Designing a nanobody against DinB

An aspartate sits in a loop just past a helix on the damage-inducible protein DinB from Acidobacteriaceae, offering a negative charge beside small polar and hydrophobic side chains. This patch is the target for a nanobody. All structures and binding effects described here are computed, and none is measured.

Target sequence: MITISGNELQAWVDVVSQRWKDFIRAHPQVLTLPCDIRETQTVAQLLQHIVAVELRYAQRLAGVEETPYDSIPFDSAESIYHTHDQAMSVLSVVADRDDSFWDEWIQFATRSAGTMELPRHTVFVHLFMHSVRHYAQLATLVRQHGYPVDFAMDYIIMRPKNRPA

Starting nanobody: QVQLQESGGGLVQAGGSLRLSCAASGSISSIERLTWYRQAPGKQREWVATMSFFGLTGYASSVEGRFTLSRDNAKNTVYLQMNSLKPEDTAVYYCNLKSYAGRYWGQGTQVTVSS

This is the structural model for those sequences.
Amino acid sequence: MITISGNELQAWVDVVSQRWKDFIRAHPQVLTLPCDIRETQTVAQLLQHIVAVELRYAQRLAGVEETPYDSIPFDSAESIYHTHDQAMSVLSVVADRDDSFWDEWIQFATRSAGTMELPRHTVFVHLFMHSVRHYAQLATLVRQHGYPVDFAMDYIIMRPKNRPA
Amino acid sequence: QVQLQESGGGLVQAGGSLRLSCAASGSISSIERLTWYRQAPGKQREWVATMSFFGLTGYASSVEGRFTLSRDNAKNTVYLQMNSLKPEDTAVYYCNLKSYAGRYWGQGTQVTVSS
């Protein structure tokens, strides 16, 4: 059976997030670039969307009150990635729960599609796959505006495993 | 390298209290969370409680309301205050620290709750 480790998936997205944070800190004008992905108008709003989904889905997984989307800041690399750090901290509270917790179905409302009911492990995977998908869109967008993204985001490059002895 | 030392276990009557400590030493960087597990004889190790780096806490339903996590950052120590103890809480309690570098385990401390 082929499986993916949740710890590896989270570690991969954490590295990607840190590299994007550093990139935005080096090129803060990137935040003002135009963006037409979904209902976002700027790269800052796309980054807000990425970290807001991370935080709000982490909160759904943990069963705590969701932060309102519109209250999530997007004015700087620091404010955007503070939200990411908050999301990872919320996930840490439940990360070590057993399989029965992760197999449990949870219900939640979405902004676009009404109420959904899904297993926690599906929501966990979606959280990180959503971020990676949007970072792939972002990498193309910023490169087309003349900002070369010269760091790797590929799963196989960022977290090679040591072979067991 | 990180070393973890649990302490504070012992024998207590049902309804009593204990406070477990998990003190971390060594080169501690990039802490993600500290988790308490317990293992009773003949049973699988079970999750008890977790404290995240930002101080958020979560508890197993069997201990929620009775157990409380706290920390002393100056001592690099996390505490598990266990109140209203029941014979079912009898187990070896282990702390686990997850950092970006890996996972670290303590040796465990025995908690025995007599009826």
């Amino acid at each position: 059976m082929i499986t993916i480790s949740g710890n590896e998936l989270q570690a991969w997205v954490d590295v990607v997030s840190q590299r994007w944070k550093d990139f935005i800190r080096a090129h803060p004008q990137v935040l003002t670039l135009p963006c037409d992905i979904r209902e976002t108008q700027t790269v800052a709003q796309l980054l807000q969307h990425i970290v807001a989904v991370e935080l709000r889905y982490a909160q759904r997984l943990a069963g705590v009150e969701e932060t309102p989307y519109d209250s999530i800041p997007f004015d700087s690399a620091e404010s955007i990635y503070h939200t990411h750090d908050q999301a990872m901290s919320v996930l840490s509270v439940v990360a070590d729960r057993d399989d029965s917790f992760w197999d449990e179905w949870i219900q939640f409302a979405t902004r676009s599609a009404g109420t959904m009911e899904l297993p926690r492990h599906t929501v966990f995977v979606h959280l990180f796959m959503h971020s990676v998908r949007h970072y792939a869109q972002l990498a193309t967008l910023v490169r087309q505006h003349g900002y070369p993204v010269d760091f790797a985001m590929d799963y196989i490059i960022m977290r090679p495993k040591n072979r067991p002895a | 390298q990180v070393q973890l030392q649990e302490s504070g276990g012992g024998l207590v009557q049902a309804g009593g209290s204990l406070r477990l400590s998990c003190a971390a030493s060594g080169s501690i960087s990039s802490i993600e969370r500290l988790t308490w597990y317990r293992q009773a004889p003949g049973k699988q190790r079970e999750w008890v409680a977790t404290m995240s780096f930002f101080g958020l806490t979560g508890y197993a339903s069997s201990v929620e309301g009775r157990f409380t996590l706290s920390r002393d950052n100056a001592k690099n120590t996390v505490y598990l205050q266990m109140n209203s103890l029941k014979p079912e809480d009898t187990a070896v309690y282990y702390c686990n620290l997850k950092s970006y570098a890996g996972r670290y385990w303590g040796q465990g401390t025995q908690v025995t709750v007599s009826s």

Numbering runs sequentially along each chain, without an antibody scheme. That aspartate is the target's D96. At the start, the nanobody's R33 and R103 form salt bridges with it, T35 donates a hydrogen bond, and framework residues Y37 and W47 rest against it. CDR2 lies along the preceding target helix, around S89 and V93. Each variant carries substitutions in the nanobody and is compared with the baseline, the best design so far.

1. Problem: What follows from T to G at position 35 and Y to F at position 100? Solution: The variant comes out far behind in the prediction, and the starting design stays. T35 hydrogen-bonds to the target's D96, which a glycine side chain cannot do, while Y100 in CDR3 has no steady contact. The variant has no reliable pose, but the missing threonine hydroxyl is the likelier cause.

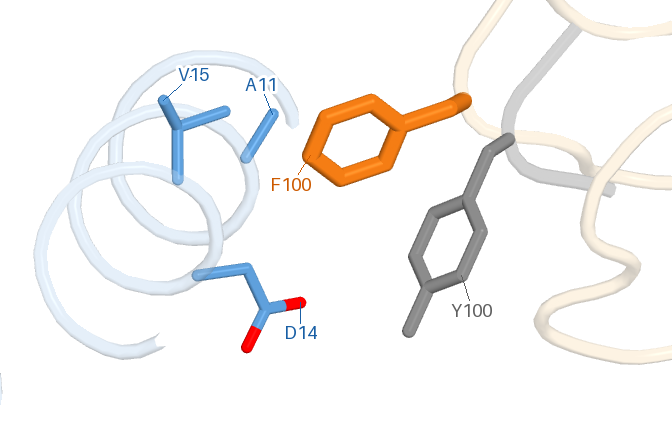
Y to F at position 100 near target A11, D14 and V15, with the old side chain gray, the new one orange and target residues blue. Only one of the repeated predictions is pictured each time, with dashes for its possible hydrogen bonds; only those that persist from model to model count as bonds in the text.

2. Problem: How do E to D at position 32, F to D at position 54 and R to D at position 103 fare? Solution: They are predicted to bind better and form the new baseline. D32 turns a glancing contact with target S92 into a hydrogen bond. D54 trades phenylalanine's packing on target H82, D85 and S89 for a hydrogen bond to S89. Position 103 loses its salt bridge to target D96, but the nanobody's K98 gains one, and Y100 settles against target A11 and D14. Short carboxylates plausibly suit these serine hydroxyls, though no substitution can claim the gain alone.

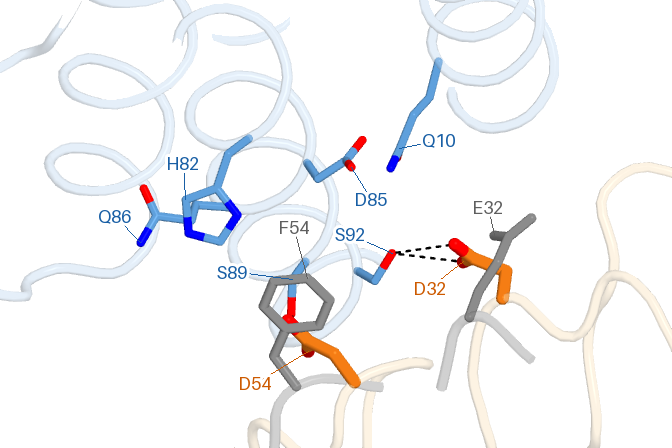
F to D at position 54 and E to D at position 32, with target D85, S89 and S92.

3. Problem: What about D to E at position 32, L to I at position 56 and Y to F at position 59? Solution: This variant scores far below the baseline and is dropped. In the baseline, D32 bonds to target S92, L56 lies against V90 and V93, and Y59 only grazes R97. Altered reach or branching could spoil the fit, but with no dependable pose, the contacts leave so large a loss unexplained.

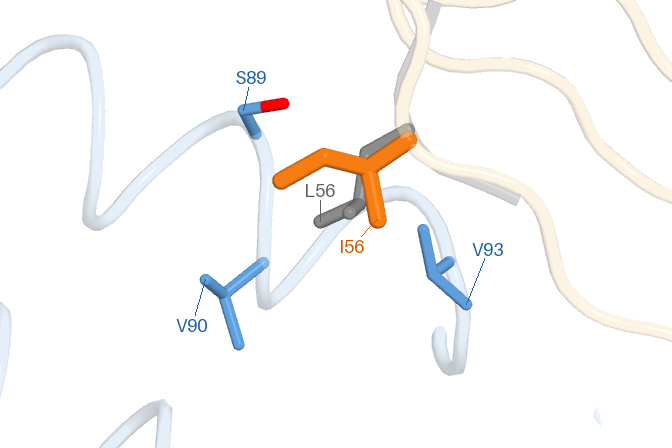
L to I at position 56, with target S89, V90 and V93.

4. Problem: How does CDR2 respond to F to Y at position 53, L to E at position 56 and G to S at position 58? Solution: The calculation strongly disfavors the set and finds no convincing pose. F53 normally rests on target M88 and S89, L56 on V90 and V93, and G58 just brushes V93. All three substitutions add polarity, and a charged glutamate seems especially ill suited to two valines.

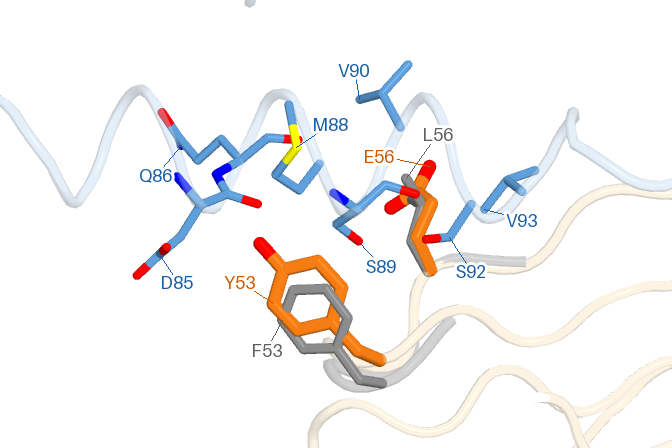
F to Y at position 53 and L to E at position 56, laid onto the earlier pose beside target M88, V90 and V93.

5. Problem: What is the effect of S to W at position 52 with T to I at position 57? Solution: The predicted effect is strongly negative, so the baseline holds. S52 sits against target S89 and hydrogen-bonds to it, whereas T57 hardly reaches V93. No trustworthy pose emerges, perhaps because tryptophan needs far more room than serine occupies.

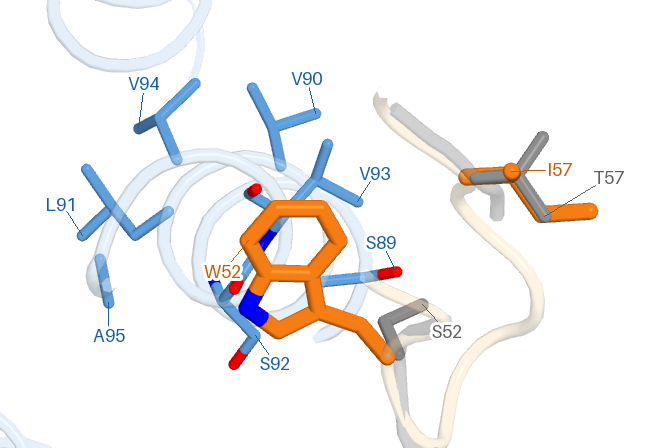
S to W at position 52 and T to I at position 57, laid onto the earlier pose near target S89, S92 and V93.

6. Problem: How does CDR1 take S to K at position 30 and I to R at position 31? Solution: The pair comes out ahead in the prediction and is carried forward. Neither old residue has a steady contact, nor does K30. R31, however, forms salt bridges with target D14 and D85 and lies against M88. Its long side chain and broad charged tip probably explain the gain, although it is not tested alone. The backbone of S99 also bonds to target N7, while D32 loses its bond to S92, and R33 and T35 lose their packing on D96.

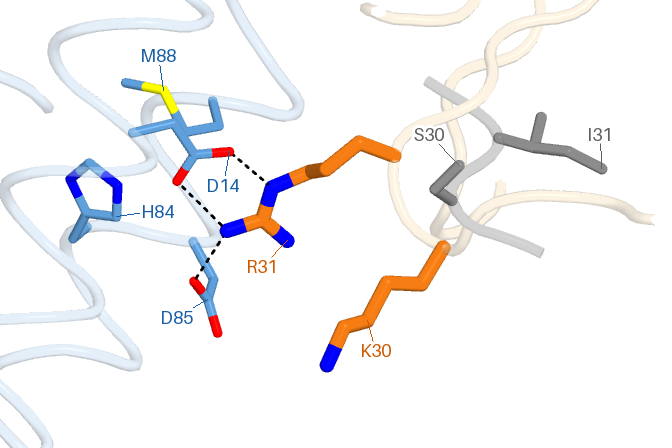
I to R at position 31 and S to K at position 30, with the old binder laid onto the new pose near target D14, D85 and M88.

7. Problem: Where do R to K at position 31, S to E at position 52 and Y to K at position 59 lead? Solution: The variant is predicted to bind far worse and is set aside, without a reliable pose. Lysine keeps the charge of R31 but may be less able to span target D14 and D85. Glutamate replaces the small hydroxyl that bonds to target S89. Y59 has no steady contact to lose.

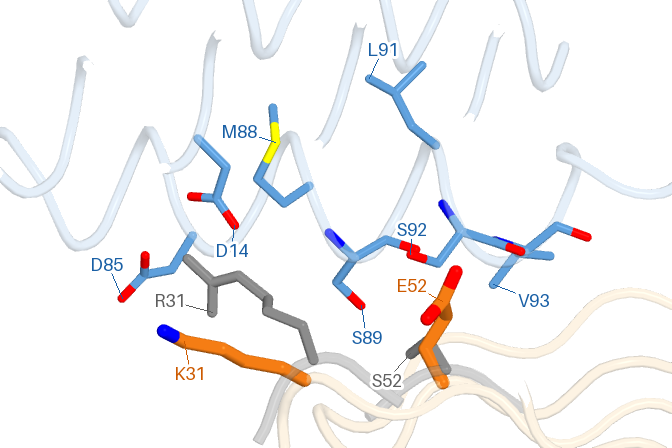
R to K at position 31 and S to E at position 52, laid onto the earlier pose near target D14, D85 and S89.

8. Problem: What happens with R to N at position 31 and Y to W at position 59? Solution: The result scores far below the baseline, and no pose is dependable. Short, neutral asparagine cannot reproduce the salt bridges to target D14 and D85. Since Y59 makes no lasting contact, losing arginine is the more natural explanation.

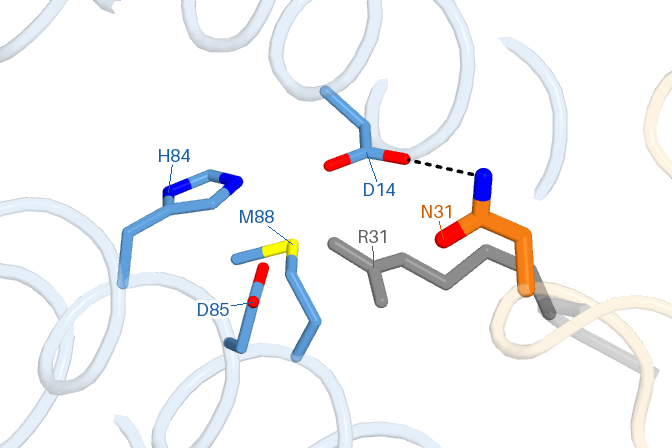
R to N at position 31, with target D14, D85 and M88.

9. Problem: How does CDR3 handle K to R at position 98 and S to G at position 99? Solution: The pair falls far behind in the prediction and is not kept. K98 now only skims target D96, and S99 bonds to target N7 through its backbone, which glycine also has. The variant's placement is uncertain, and these contacts do not explain the loss.

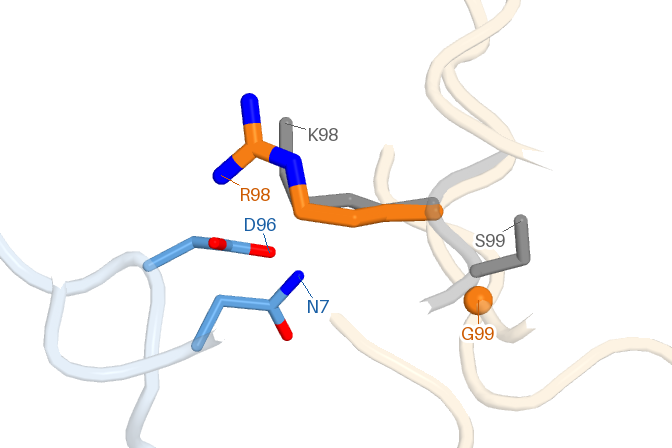
K to R at position 98 and S to G at position 99, laid onto the earlier pose with target N7 and D96.

10. Problem: What comes of S to G at position 99, A to F at position 101 and G to N at position 102? Solution: The calculation favors this variant, which becomes the baseline. G99 keeps the backbone bond to target N7. Where alanine had no steady contact, F101 packs against target A11, M158 and R159, plausibly covering their nonpolar parts with its ring. Position 102 stays out of contact. K98 regains its salt bridge to target D96, while W47 leaves that residue. Glycine is tolerated here, casting suspicion on R98 in variant 9.

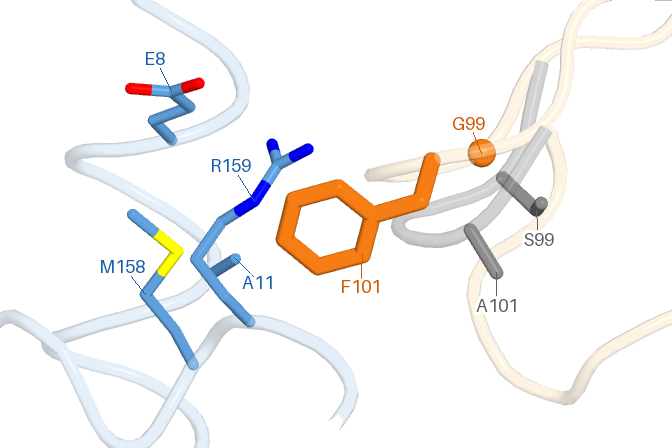
A to F at position 101 and S to G at position 99, with target A11, M158 and R159.

11. Problem: How do T to R at position 50, S to I at position 52 and F to Y at position 53 perform? Solution: Their predicted effect is strongly negative, leaving the baseline unchanged and the variant without a credible pose. Arginine puts bulk and charge where T50 meets target V93. Isoleucine lacks the hydroxyl that bonds to S89, and tyrosine adds one to the ring beside M88. Any of these could disturb the fit along the target helix.

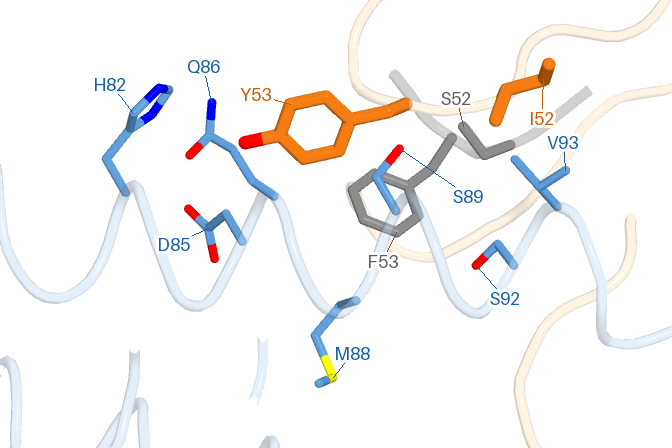
F to Y at position 53 and S to I at position 52, with target M88, S89 and V93.

12. Problem: What do R to V at position 33, S to T at position 52 and Y to W at position 100 bring? Solution: The variant is predicted to bind much worse and is discarded. Valine cannot replace the salt bridge from R33 to target D96, and threonine adds a branch beside target S89. Y100 by now lies against target Q10, A11 and D14 and hydrogen-bonds to D14, an arrangement tryptophan may not match. With no reliable pose, these remain inferences.

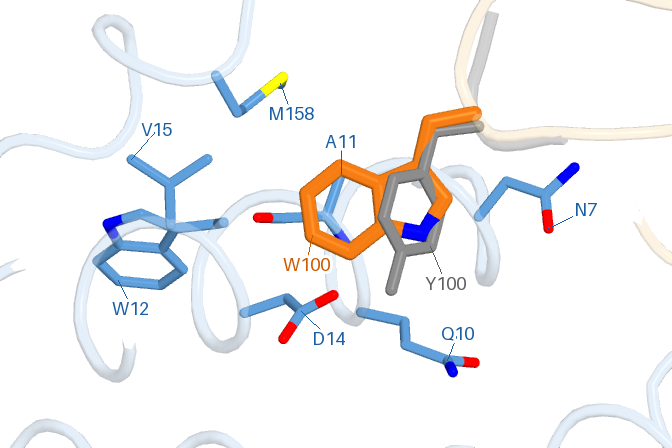
Y to W at position 100, laid onto the earlier pose near target Q10, A11 and D14.

13. Problem: What results from R to Y at position 31 and Y to H at position 100? Solution: The pair scores far below the baseline. Y31 packs on target D14 and D85 and hydrogen-bonds to Q18 and D85, but both salt bridges and the M88 contact disappear. H100 keeps the bond to target D14 while losing Q10. K30 gains a salt bridge to target D85, and L56 moves from V93 to S89. These new contacts apparently fail to make up for arginine and tyrosine.

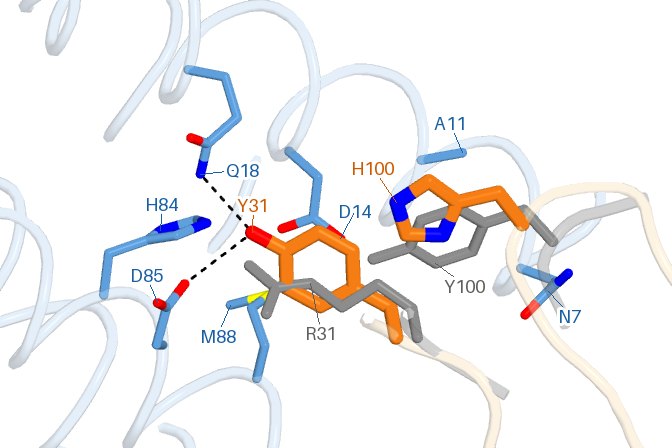
Y to H at position 100 and R to Y at position 31, with target D14, Q18 and D85.

14. Problem: How do R to G at position 33, F to N at position 53 and G to L at position 99 turn out? Solution: They are heavily disfavored by the calculation, which settles on no firm pose. The substitutions remove a salt bridge to target D96, take the ring off M88 and S89, and add bulk where the backbone meets N7. Their separate costs are unknown.

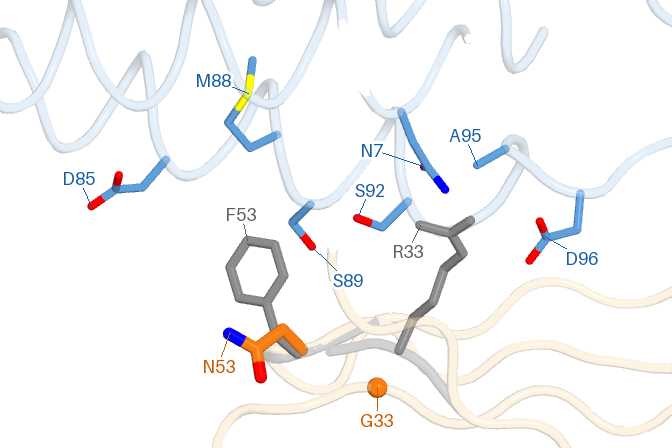
F to N at position 53 and R to G at position 33, laid onto the earlier pose near target M88, S89 and D96.

15. Problem: What about K to D at position 30, S to N at position 52 and F to S at position 53? Solution: This variant comes out behind in the prediction and is not adopted. Position 30 loses a faint touch on target Q18. N52 hydrogen-bonds to target S89, including its backbone, and to S92, and rests on V93. W47 and L56 add packing on target D96 and S89, respectively. S53, though, makes no steady contact, so losing phenylalanine's cover of M88 and S89 may outweigh the extra bonds.

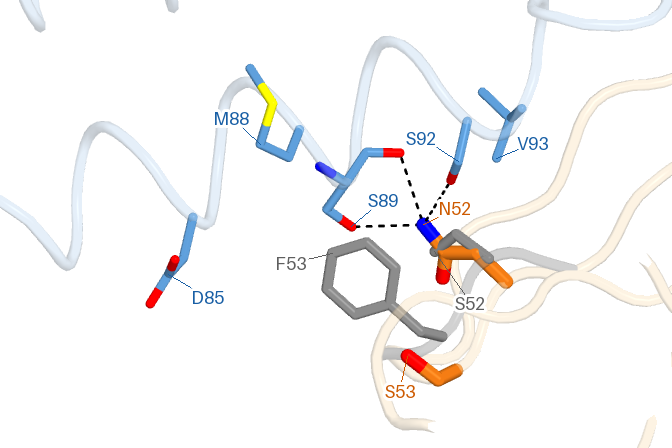
S to N at position 52 and F to S at position 53, with target M88, S89 and S92.

16. Problem: What is the outcome of D to R at position 54 and G to V at position 58? Solution: The variant is predicted to bind far worse, so the baseline remains. R54 gives up the hydrogen bond to target S89 and packs on D85 and S89 without a salt bridge. V58 presses on target V93, which glycine scarcely reached. The pose shifts and R31 leaves target M88, suggesting that the added bulk displaces the nanobody.

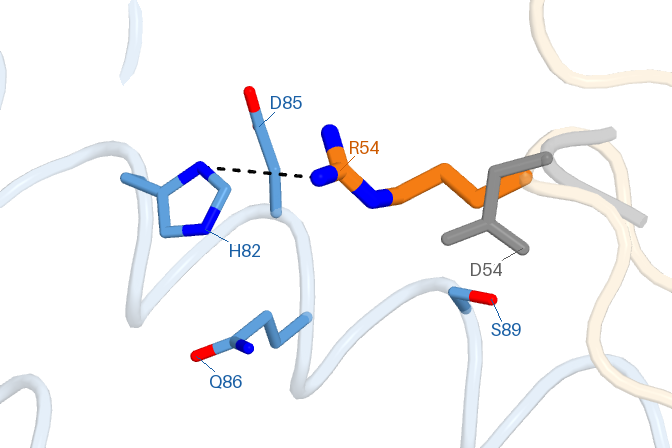
D to R at position 54, with target D85, Q86 and S89.

17. Problem: How do R to Y at position 33, T to H at position 50 and F to Y at position 53 compare? Solution: They score far below the baseline and are dropped. Y33 packs on target S92, A95 and D96 but reduces the D96 salt bridge to a hydrogen bond. H50 keeps target V93 and adds a bond to S92. Y53 bonds to the backbone of target D85 but leaves M88. Elsewhere, Y37, Y100 and F101 gain contacts, while W47 and S52 lose packing. The lost charge pair and M88 contact may matter more than the additions.

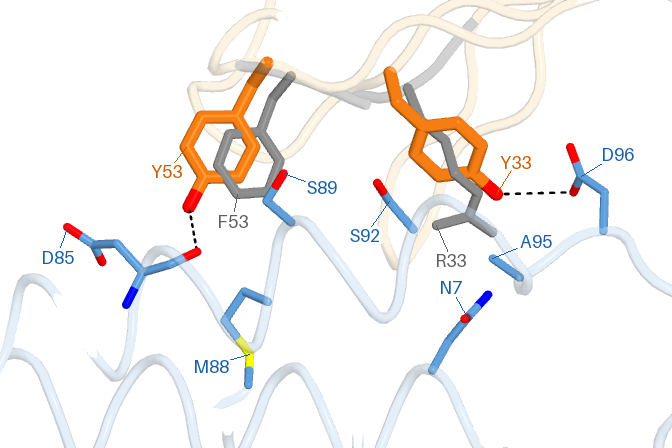
R to Y at position 33 and F to Y at position 53, with target D85, M88 and D96.

The best design overall is variant 10, which includes the substitutions of variants 2 and 6. It is predicted to bind far better than the starting nanobody, and its modelled interface is confident.

Final nanobody: QVQLQESGGGLVQAGGSLRLSCAASGSISKRDRLTWYRQAPGKQREWVATMSFDGLTGYASSVEGRFTLSRDNAKNTVYLQMNSLKPEDTAVYYCNLKGYFNDYWGQGTQVTVSS

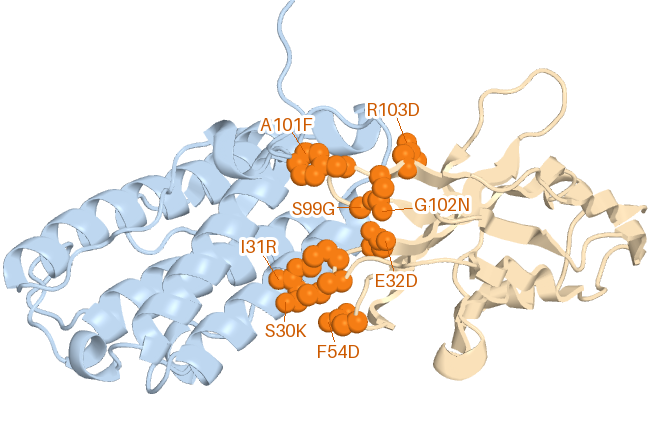
The whole final complex, with the target pale blue, the nanobody pale orange and side chains that differ from the start as orange spheres.

What does this target want? The predictions favor positive charge at its aspartates: the nanobody's R31 spanning D14 and D85, and R33 and K98 paired with D96, helped by the hydroxyl of T35. Along the target helix, they favor small hydrogen-bonding residues at positions 52 and 54 facing S89, phenylalanine at 53 against M88, and threonine at 50 and leucine at 56 against the valines. In CDR3, they favor a backbone bond from position 99 to target N7, tyrosine at 100 bonded to D14, and a ring at 101 against A11, M158 and R159.

The calculations argue against replacing R31 or R33, adding bulk at positions 50, 52 or 58, or introducing polar groups at 53 and 56. Because every variant combines substitutions, these preferences are inferences. Even so, variants that gain hydrogen bonds while giving up salt bridges or contact with target M88 repeatedly fall behind in the prediction.